A helical minibinder for a DUF982 protein

The surface covered by the binder lay on the DUF982 domain-containing protein of Agaricicola taiwanensis and consisted of two helical stretches and the loop between them. It mixed nonpolar side chains with charged ones, mostly acidic. All structures and outcomes here came from computational prediction, and real binding may differ.

Target sequence: MDTKPFRDVTLQTRQIGRYLVIADTVRALRFLTDEWPGEQTDERQAAELICREVLEGKEPPELARLALVHAAKASGVFIADDPRPRR

Starting binder, 83 residues: QEEEEEEEEEEEWLRRALRRAYRFLQYPQSPADYRRFAREVRREIRRHRRRLSRISRLYLIFFKALMREVEERAEEAERRRRQ

Backbone model:
Amino acid sequence: MDTKPFRDVTLQTRQIGRYLVIADTVRALRFLTDEWPGEQTDERQAAELICREVLEGKEPPELARLALVHAAKASGVFIADDPRPRR
Amino acid sequence: QEEEEEEEEEEEWLRRALRRAYRFLQYPQSPADYRRFAREVRREIRRHRRRLSRISRLYLIFFKALMREVEERAEEAERRRRQ
Repeated sequence: MDTKPFRDVTLQTRQIGRYLVIADTVRALRFLTDEWPGEQTDERQAAELICREVLEGKEPPELARLALVHAAKASGVFIADDPRPRR
Repeated sequence: QEEEEEEEEEEEWLRRALRRAYRFLQYPQSPADYRRFAREVRREIRRHRRRLSRISRLYLIFFKALMREVEERAEEAERRRRQ
């Protein structure tokens, strides 16, 4: 099965010291549907759709990664490798 | 049948627009370029939103999140320019 891999996303959940590394669309979809720690937001639902579309070959895997990142930000899930400029 | 064809055309437009936004976000842009891109995309979204399927509405939610990120990057680029 083609898992549609993408560049790693490392998520630091609200539990201190816990990290999740997600590097393909199958894992992203499972996290969004089965392991999501936050509210059922529109961003989570949209990310789930994008991941399904990627697995069907309708969108590039890079969009699944981006959708996961945006859903995580909307739900307060910290992204360890997100470069942020200092103010 | 015409309704189904219209929905497929709108869905395809949204997919192309989404890929364009994704590519735009891959590289740093000037504050003016971020703002121009955001204005163009918002105008296109308004033109198409009236006939969206449920699938296209979910695409639109994700697309709005991308546009919020574009606007945040424009603000950040402007702050760096002042420093």

Each mutant was compared with the template, the best design up to that point. Residues belong to the binder unless identified as the target's.

The first mutant combined R15→L and Y22→Q in helix 1 with E69→A in helix 3. The starting design had no reliable placement on the target, so the old residues had no assignable contacts. The mutant came out behind in the prediction. It had no reliable placement either, leaving the cause unclear.

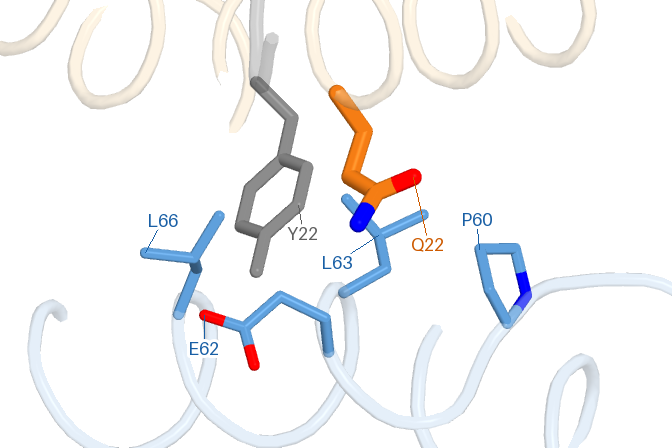
Y22→Q near target P60, E62, L63 and L66, with the old side chain gray, the new one orange and target residues blue. Throughout, dashed lines are the polar contacts of just the one model drawn; the text follows the consensus of the predictions, so the two can differ.

R19→H and E69→L were also made on the starting design, where neither old residue had a known partner. Predicted affinity rose, and this mutant became the template. It adopted a well-defined pose, with H19 hydrogen-bonded to target E59 and the backbone of target K58, while L69 grazed target L66. The bonds may have anchored helix 1 to the loop, although neither edit was tested alone.

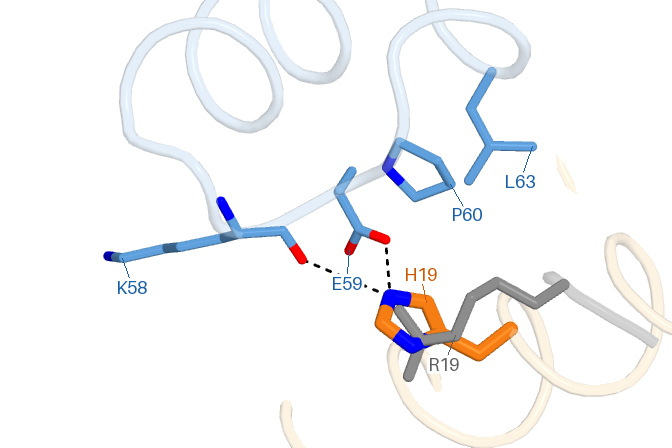
R19→H with target K58, E59, P60 and L63.

Next came E5→R, Y22→V and I55→R. E5 had no lasting contact, Y22 rested on target P60, E62 and L63, and I55 brushed target L49. Predicted binding was essentially unchanged, and the template stayed. R5 found no partner and V22 kept only target L63. R55 lay against target L49 and formed a salt bridge with target E53, but R57 lost its bridge to target D42. Gains and losses may have cancelled.

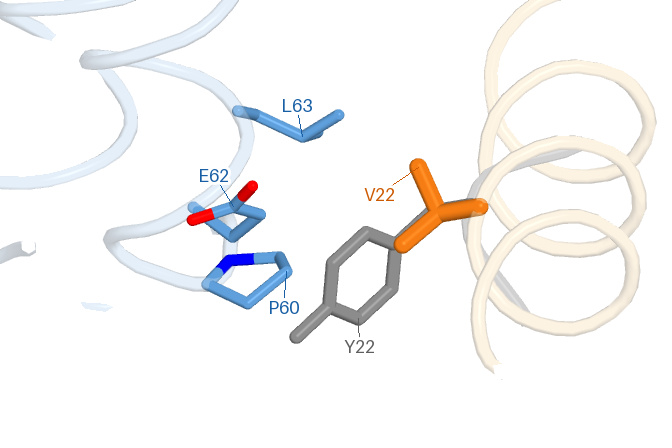
Y22→V with target P60, E62 and L63.

I61→V and L66→I altered two aliphatic residues of helix 3. I61 sat against target D42, E43 and A46, and the binder's L66 against the target's L66. Predicted affinity held level, and the edits were not kept. V61 retained the same partners, suggesting that isoleucine's extra carbon was dispensable, while I66 touched its partner only lightly.

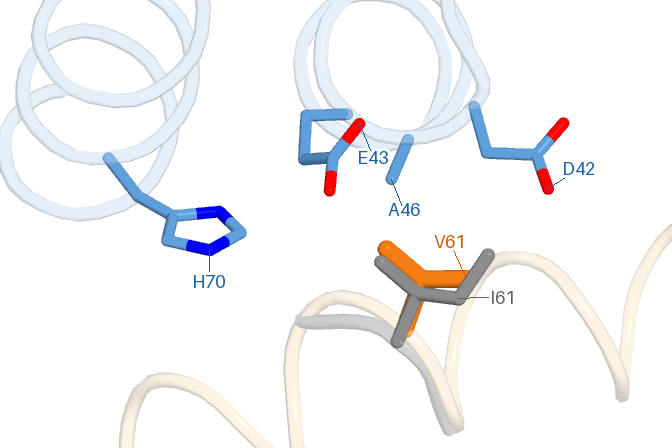
I61→V with target D42, E43, A46 and H70.

L18→E and R57→Y replaced a leucine lying on target L63 and an arginine paired with target D42. The mutant fell far behind in the prediction and had no dependable pose. Burying a carboxylate against leucine would be costly, and tyrosine cannot form a salt bridge, so either edit could have contributed.

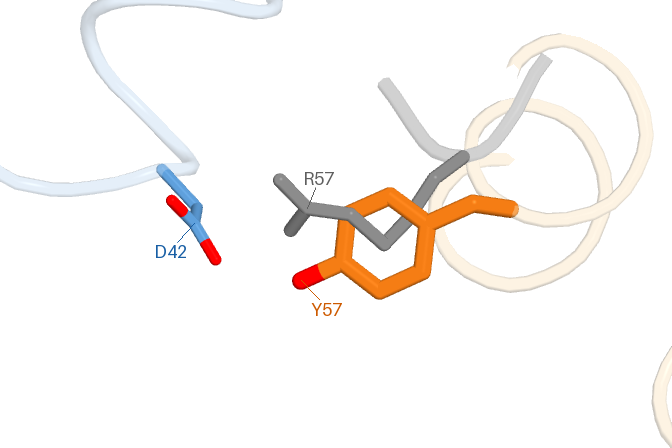
R57→Y near target D42, with the mutant overlaid on the template's pose.

Another mutant paired Y22→D with R54→L. The tyrosine covered target P60, E62 and L63, and the arginine hydrogen-bonded to target Q45. Predicted binding was much weaker, with no settled placement. Aspartate probably suited a nonpolar patch bordered by glutamates poorly, and leucine's side chain could not replace the hydrogen bond.

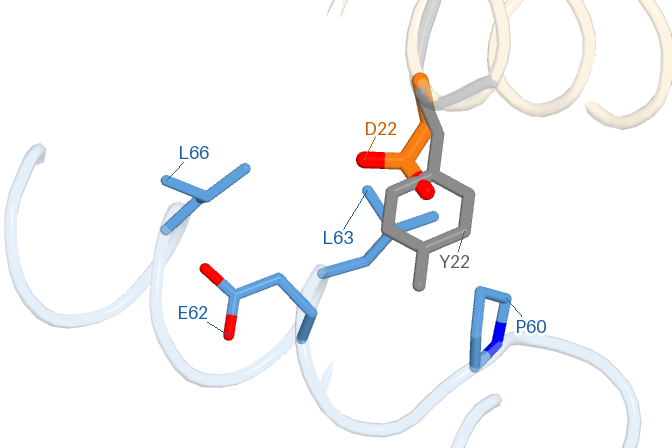
Y22→D near target P60, E62, L63 and L66, superimposed on the template's pose.

R15→K, F62→N and A65→D followed. R15 lay along target E59, F62 nestled among target I50, L63, L66 and A67, and A65 met target H70. Predicted affinity fell sharply, and the binder no longer docked reliably. Removing an aromatic ring from so nonpolar a pocket was a plausible cause, though the other edits could have shared the blame.

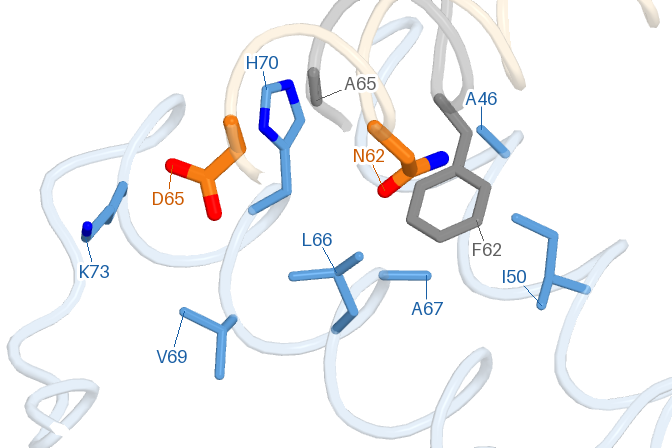
F62→N and A65→D with target A46, I50, L66, A67, V69, H70 and K73.

I55→R was then combined with I61→T and R68→M. In the template, I55 just reached target L49, I61 contacted target D42, E43 and A46, and R68 had no regular partner. This mutant came out ahead in the prediction and became the template. R55 bridged to target E53, T61 kept isoleucine's partners, and M68 remained free of steady contacts. The charge pair may have helped, as may a more polar residue beside two carboxylates, but I55→R had earlier brought no net gain in different company.

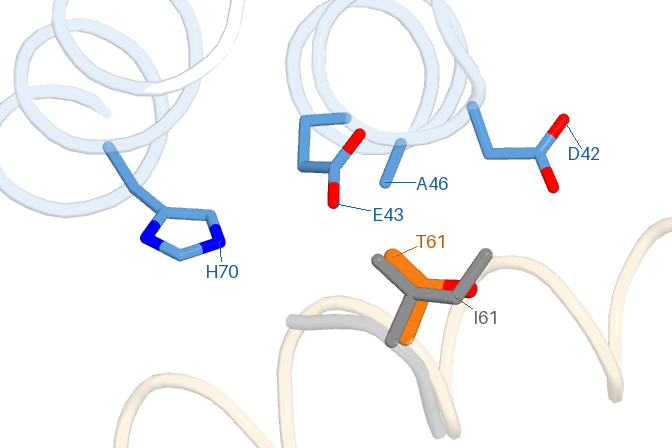
I61→T with target D42, E43, A46 and H70.

F62→Y and A65→N changed the ring lodged among target I50, L63, L66 and A67 and the methyl group against target H70. Predicted binding was weaker. Both new residues kept those partners, and Y62 added a hydrogen bond to the backbone of target L63, but R54 lost its bond to target Q45. The larger, more polar side chains may have displaced the helix, outweighing the new bond.

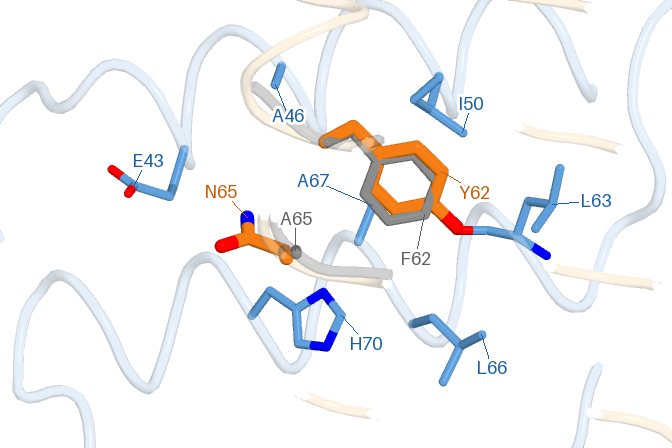
F62→Y and A65→N with target E43, A46, I50, L63, L66, A67 and H70.

R54→I, A65→L and L66→H all lay in helix 3, where the old residues met target Q45, H70 and L66, respectively. The prediction put this mutant far behind, without a trustworthy pose. A lost hydrogen bond, crowding near target H70 and a polar ring against leucine were all possible reasons.

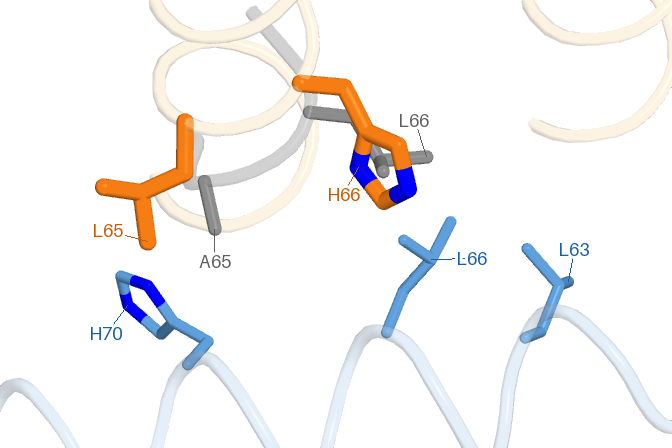
A65→L and L66→H near target L63, L66 and H70, overlaid on the template's pose.

In helix 1, R15→L, H19→S and Y22→L were made together. R15 skimmed target E59, H19 both leaned on and hydrogen-bonded to it, and Y22 lay over target P60, E62 and L63. Predicted affinity dropped steeply, and the pose became uncertain. Serine may have been too short to hold the loop. Loss of the aromatic ring at 22 seemed a less likely cause, since valine had been tolerated there.

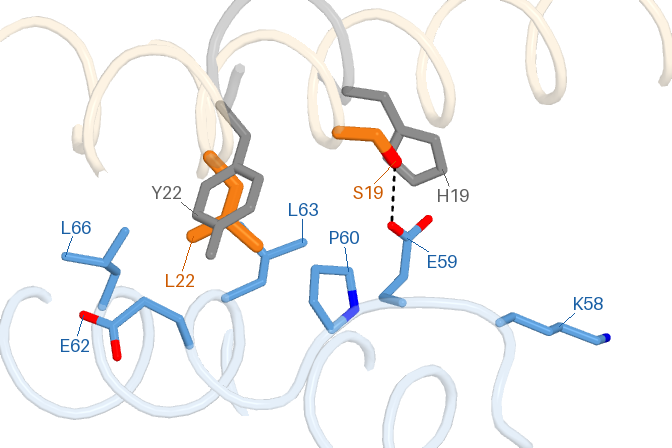
Y22→L and H19→S with target K58, E59, P60, E62, L63 and L66.

R15→K and A65→G shortened a residue at the fringe of target E59 and one pressed against target H70. Predicted binding was stronger, and both edits entered the template. K15 lightly touched target E53, and G65 made only slight contact with target H70. R55 settled onto target L49, while H19 stopped packing against target E59. Glycine usually destabilizes helices, but here it may have allowed a closer fit, although its effect was not separated from lysine's.

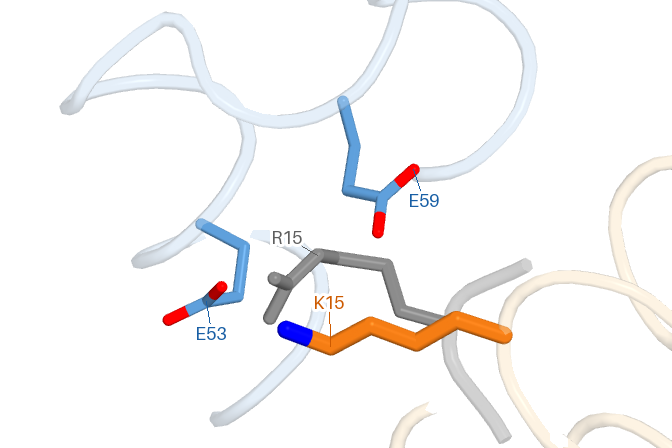
R15→K with target E53 and E59.

E5→R, E8→R and L18→I came next, all in helix 1. Neither glutamate had a steady partner, whereas L18 rested on target L63. Predicted affinity rose, making this the template. The arginines made no lasting contacts, I18 only brushed target L63, and Y59 lost a hydrogen bond to target E59. These contacts did not explain the gain. Added positive charge might have eased repulsion between the glutamate-rich end of the binder and the acidic site.

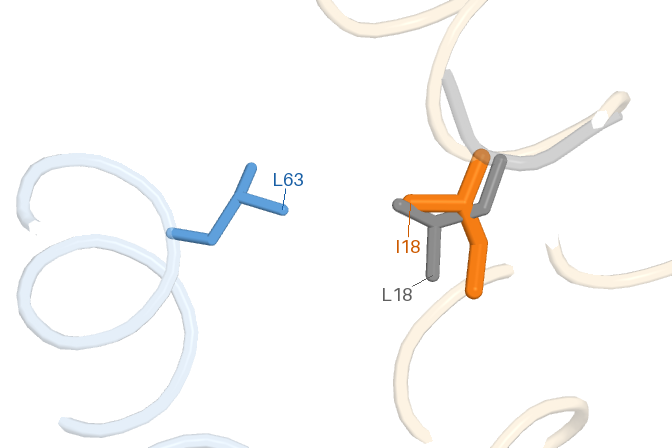
L18→I with target L63.

E11→D and R57→K each preserved charge, at positions that had no steady target contact in this template. The mutant came out behind in the prediction. Neither new residue gained a partner, so the interface offered no explanation, though aspartate's poorer helix propensity might have mattered.

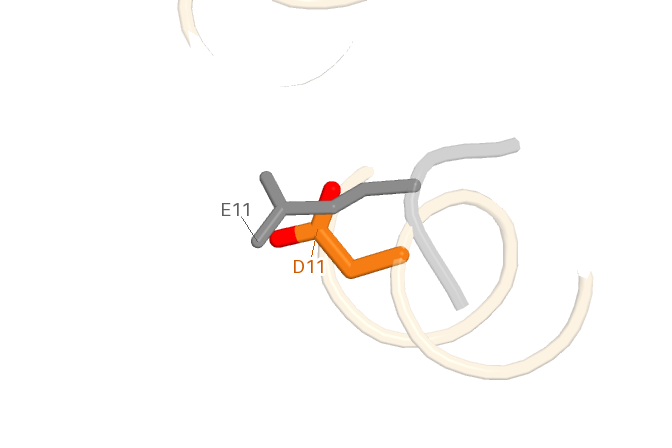
E11→D, with no target residue near enough to be drawn.

Y22→V and R57→K were tried with M67→V. Y22 now lay on target E62, L63 and L66, while R57 and M67 had no regular partners. Predicted affinity was about the same, and the template was retained. V22 kept both target leucines, and K57 and V67 stayed unpartnered. Y59 regained its bond to target E59, but R55 slipped off target L49. Again, a small nonpolar residue appeared sufficient at 22.

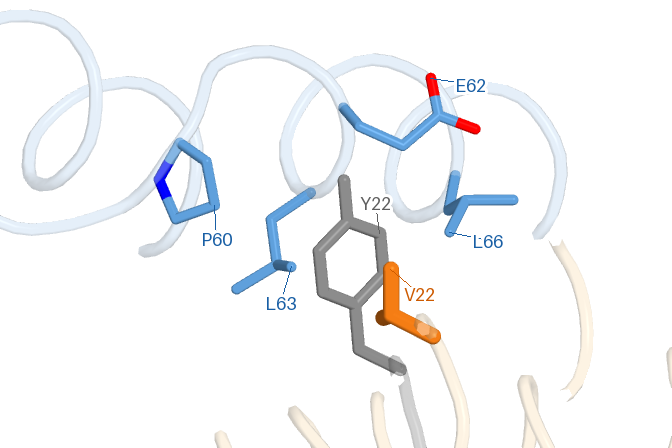
Y22→V with target P60, E62, L63 and L66.

Y59→M, T61→Y and G65→H altered helix 3. Y59 lay on target L49 and I50 and hydrogen-bonded to target E53, T61 met target D42, E43 and A46, and G65 grazed target H70. Predicted binding was far weaker. M59 kept only target L49, Y61 contacted only target D42, adding a hydrogen bond, and H65 pressed on target H70. H19 regained packing against target E59, but the contact between the two L66 residues disappeared, as did the salt bridge from E72 to target K73. Bulk at 61 and 65 may have levered the helix away, compounding the loss of the ring at 59.

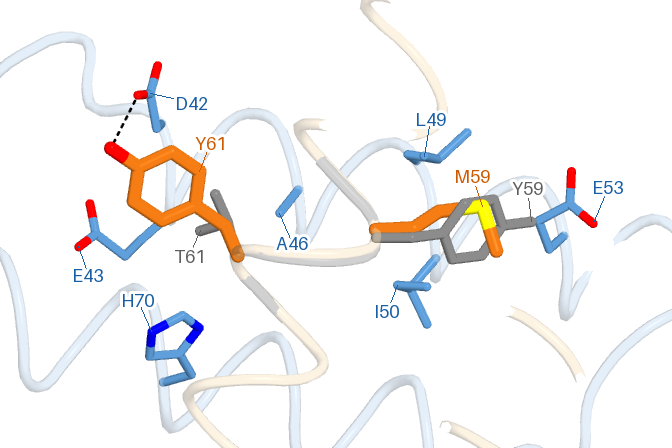
T61→Y and Y59→M with target D42, E43, A46, L49, I50, E53 and H70.

The best design was therefore the template carrying E5→R, E8→R, R15→K, L18→I, R19→H, I55→R, I61→T, A65→G, R68→M and E69→L. It came out far ahead of the start in the prediction, with a confidently modelled interface.

Final sequence: QEEEREEREEEEWLKRAIHRAYRFLQYPQSPADYRRFAREVRREIRRHRRRLSRRSRLYLTFFKGLMMLVEERAEEAERRRRQ

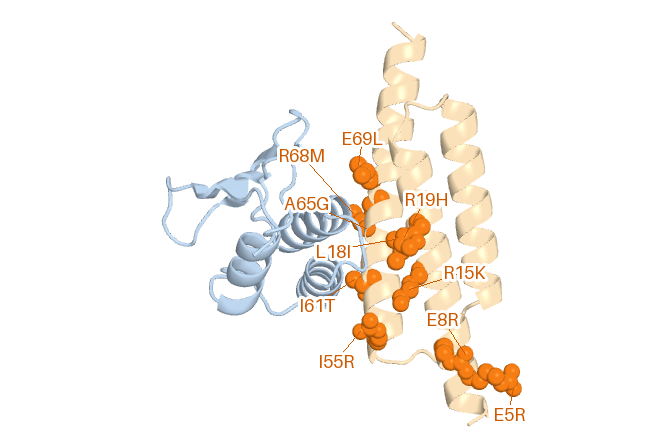
The final complex, with the target pale blue, the binder pale orange and side chains that differ from the start as orange spheres.

The predictions favored a binder whose third helix covered the target's nonpolar strip. Phenylalanine at 62 filled the pocket of target I50, L63, L66 and A67, flanked by leucines at 58, on target Q45, A46 and L49, and at 66, on target L66. Tyrosine at 59 covered target L49 and I50 while bonding to target E53. From helix 1, tyrosine or valine served at 22. Around this core, the favored polar partners were H19 for target E59, R55 for target E53 and E72 for target K73.

The predictions also favored modest size at 61, such as threonine, and glycine or alanine at 65. Changes to avoid were acidic residues at 18 or 22, more polar residues at 62 or 66, serine at 19, aliphatic replacements for R54, and bulk at 61 or 65. Because every mutant carried several edits, these preferences remained inferences from combinations.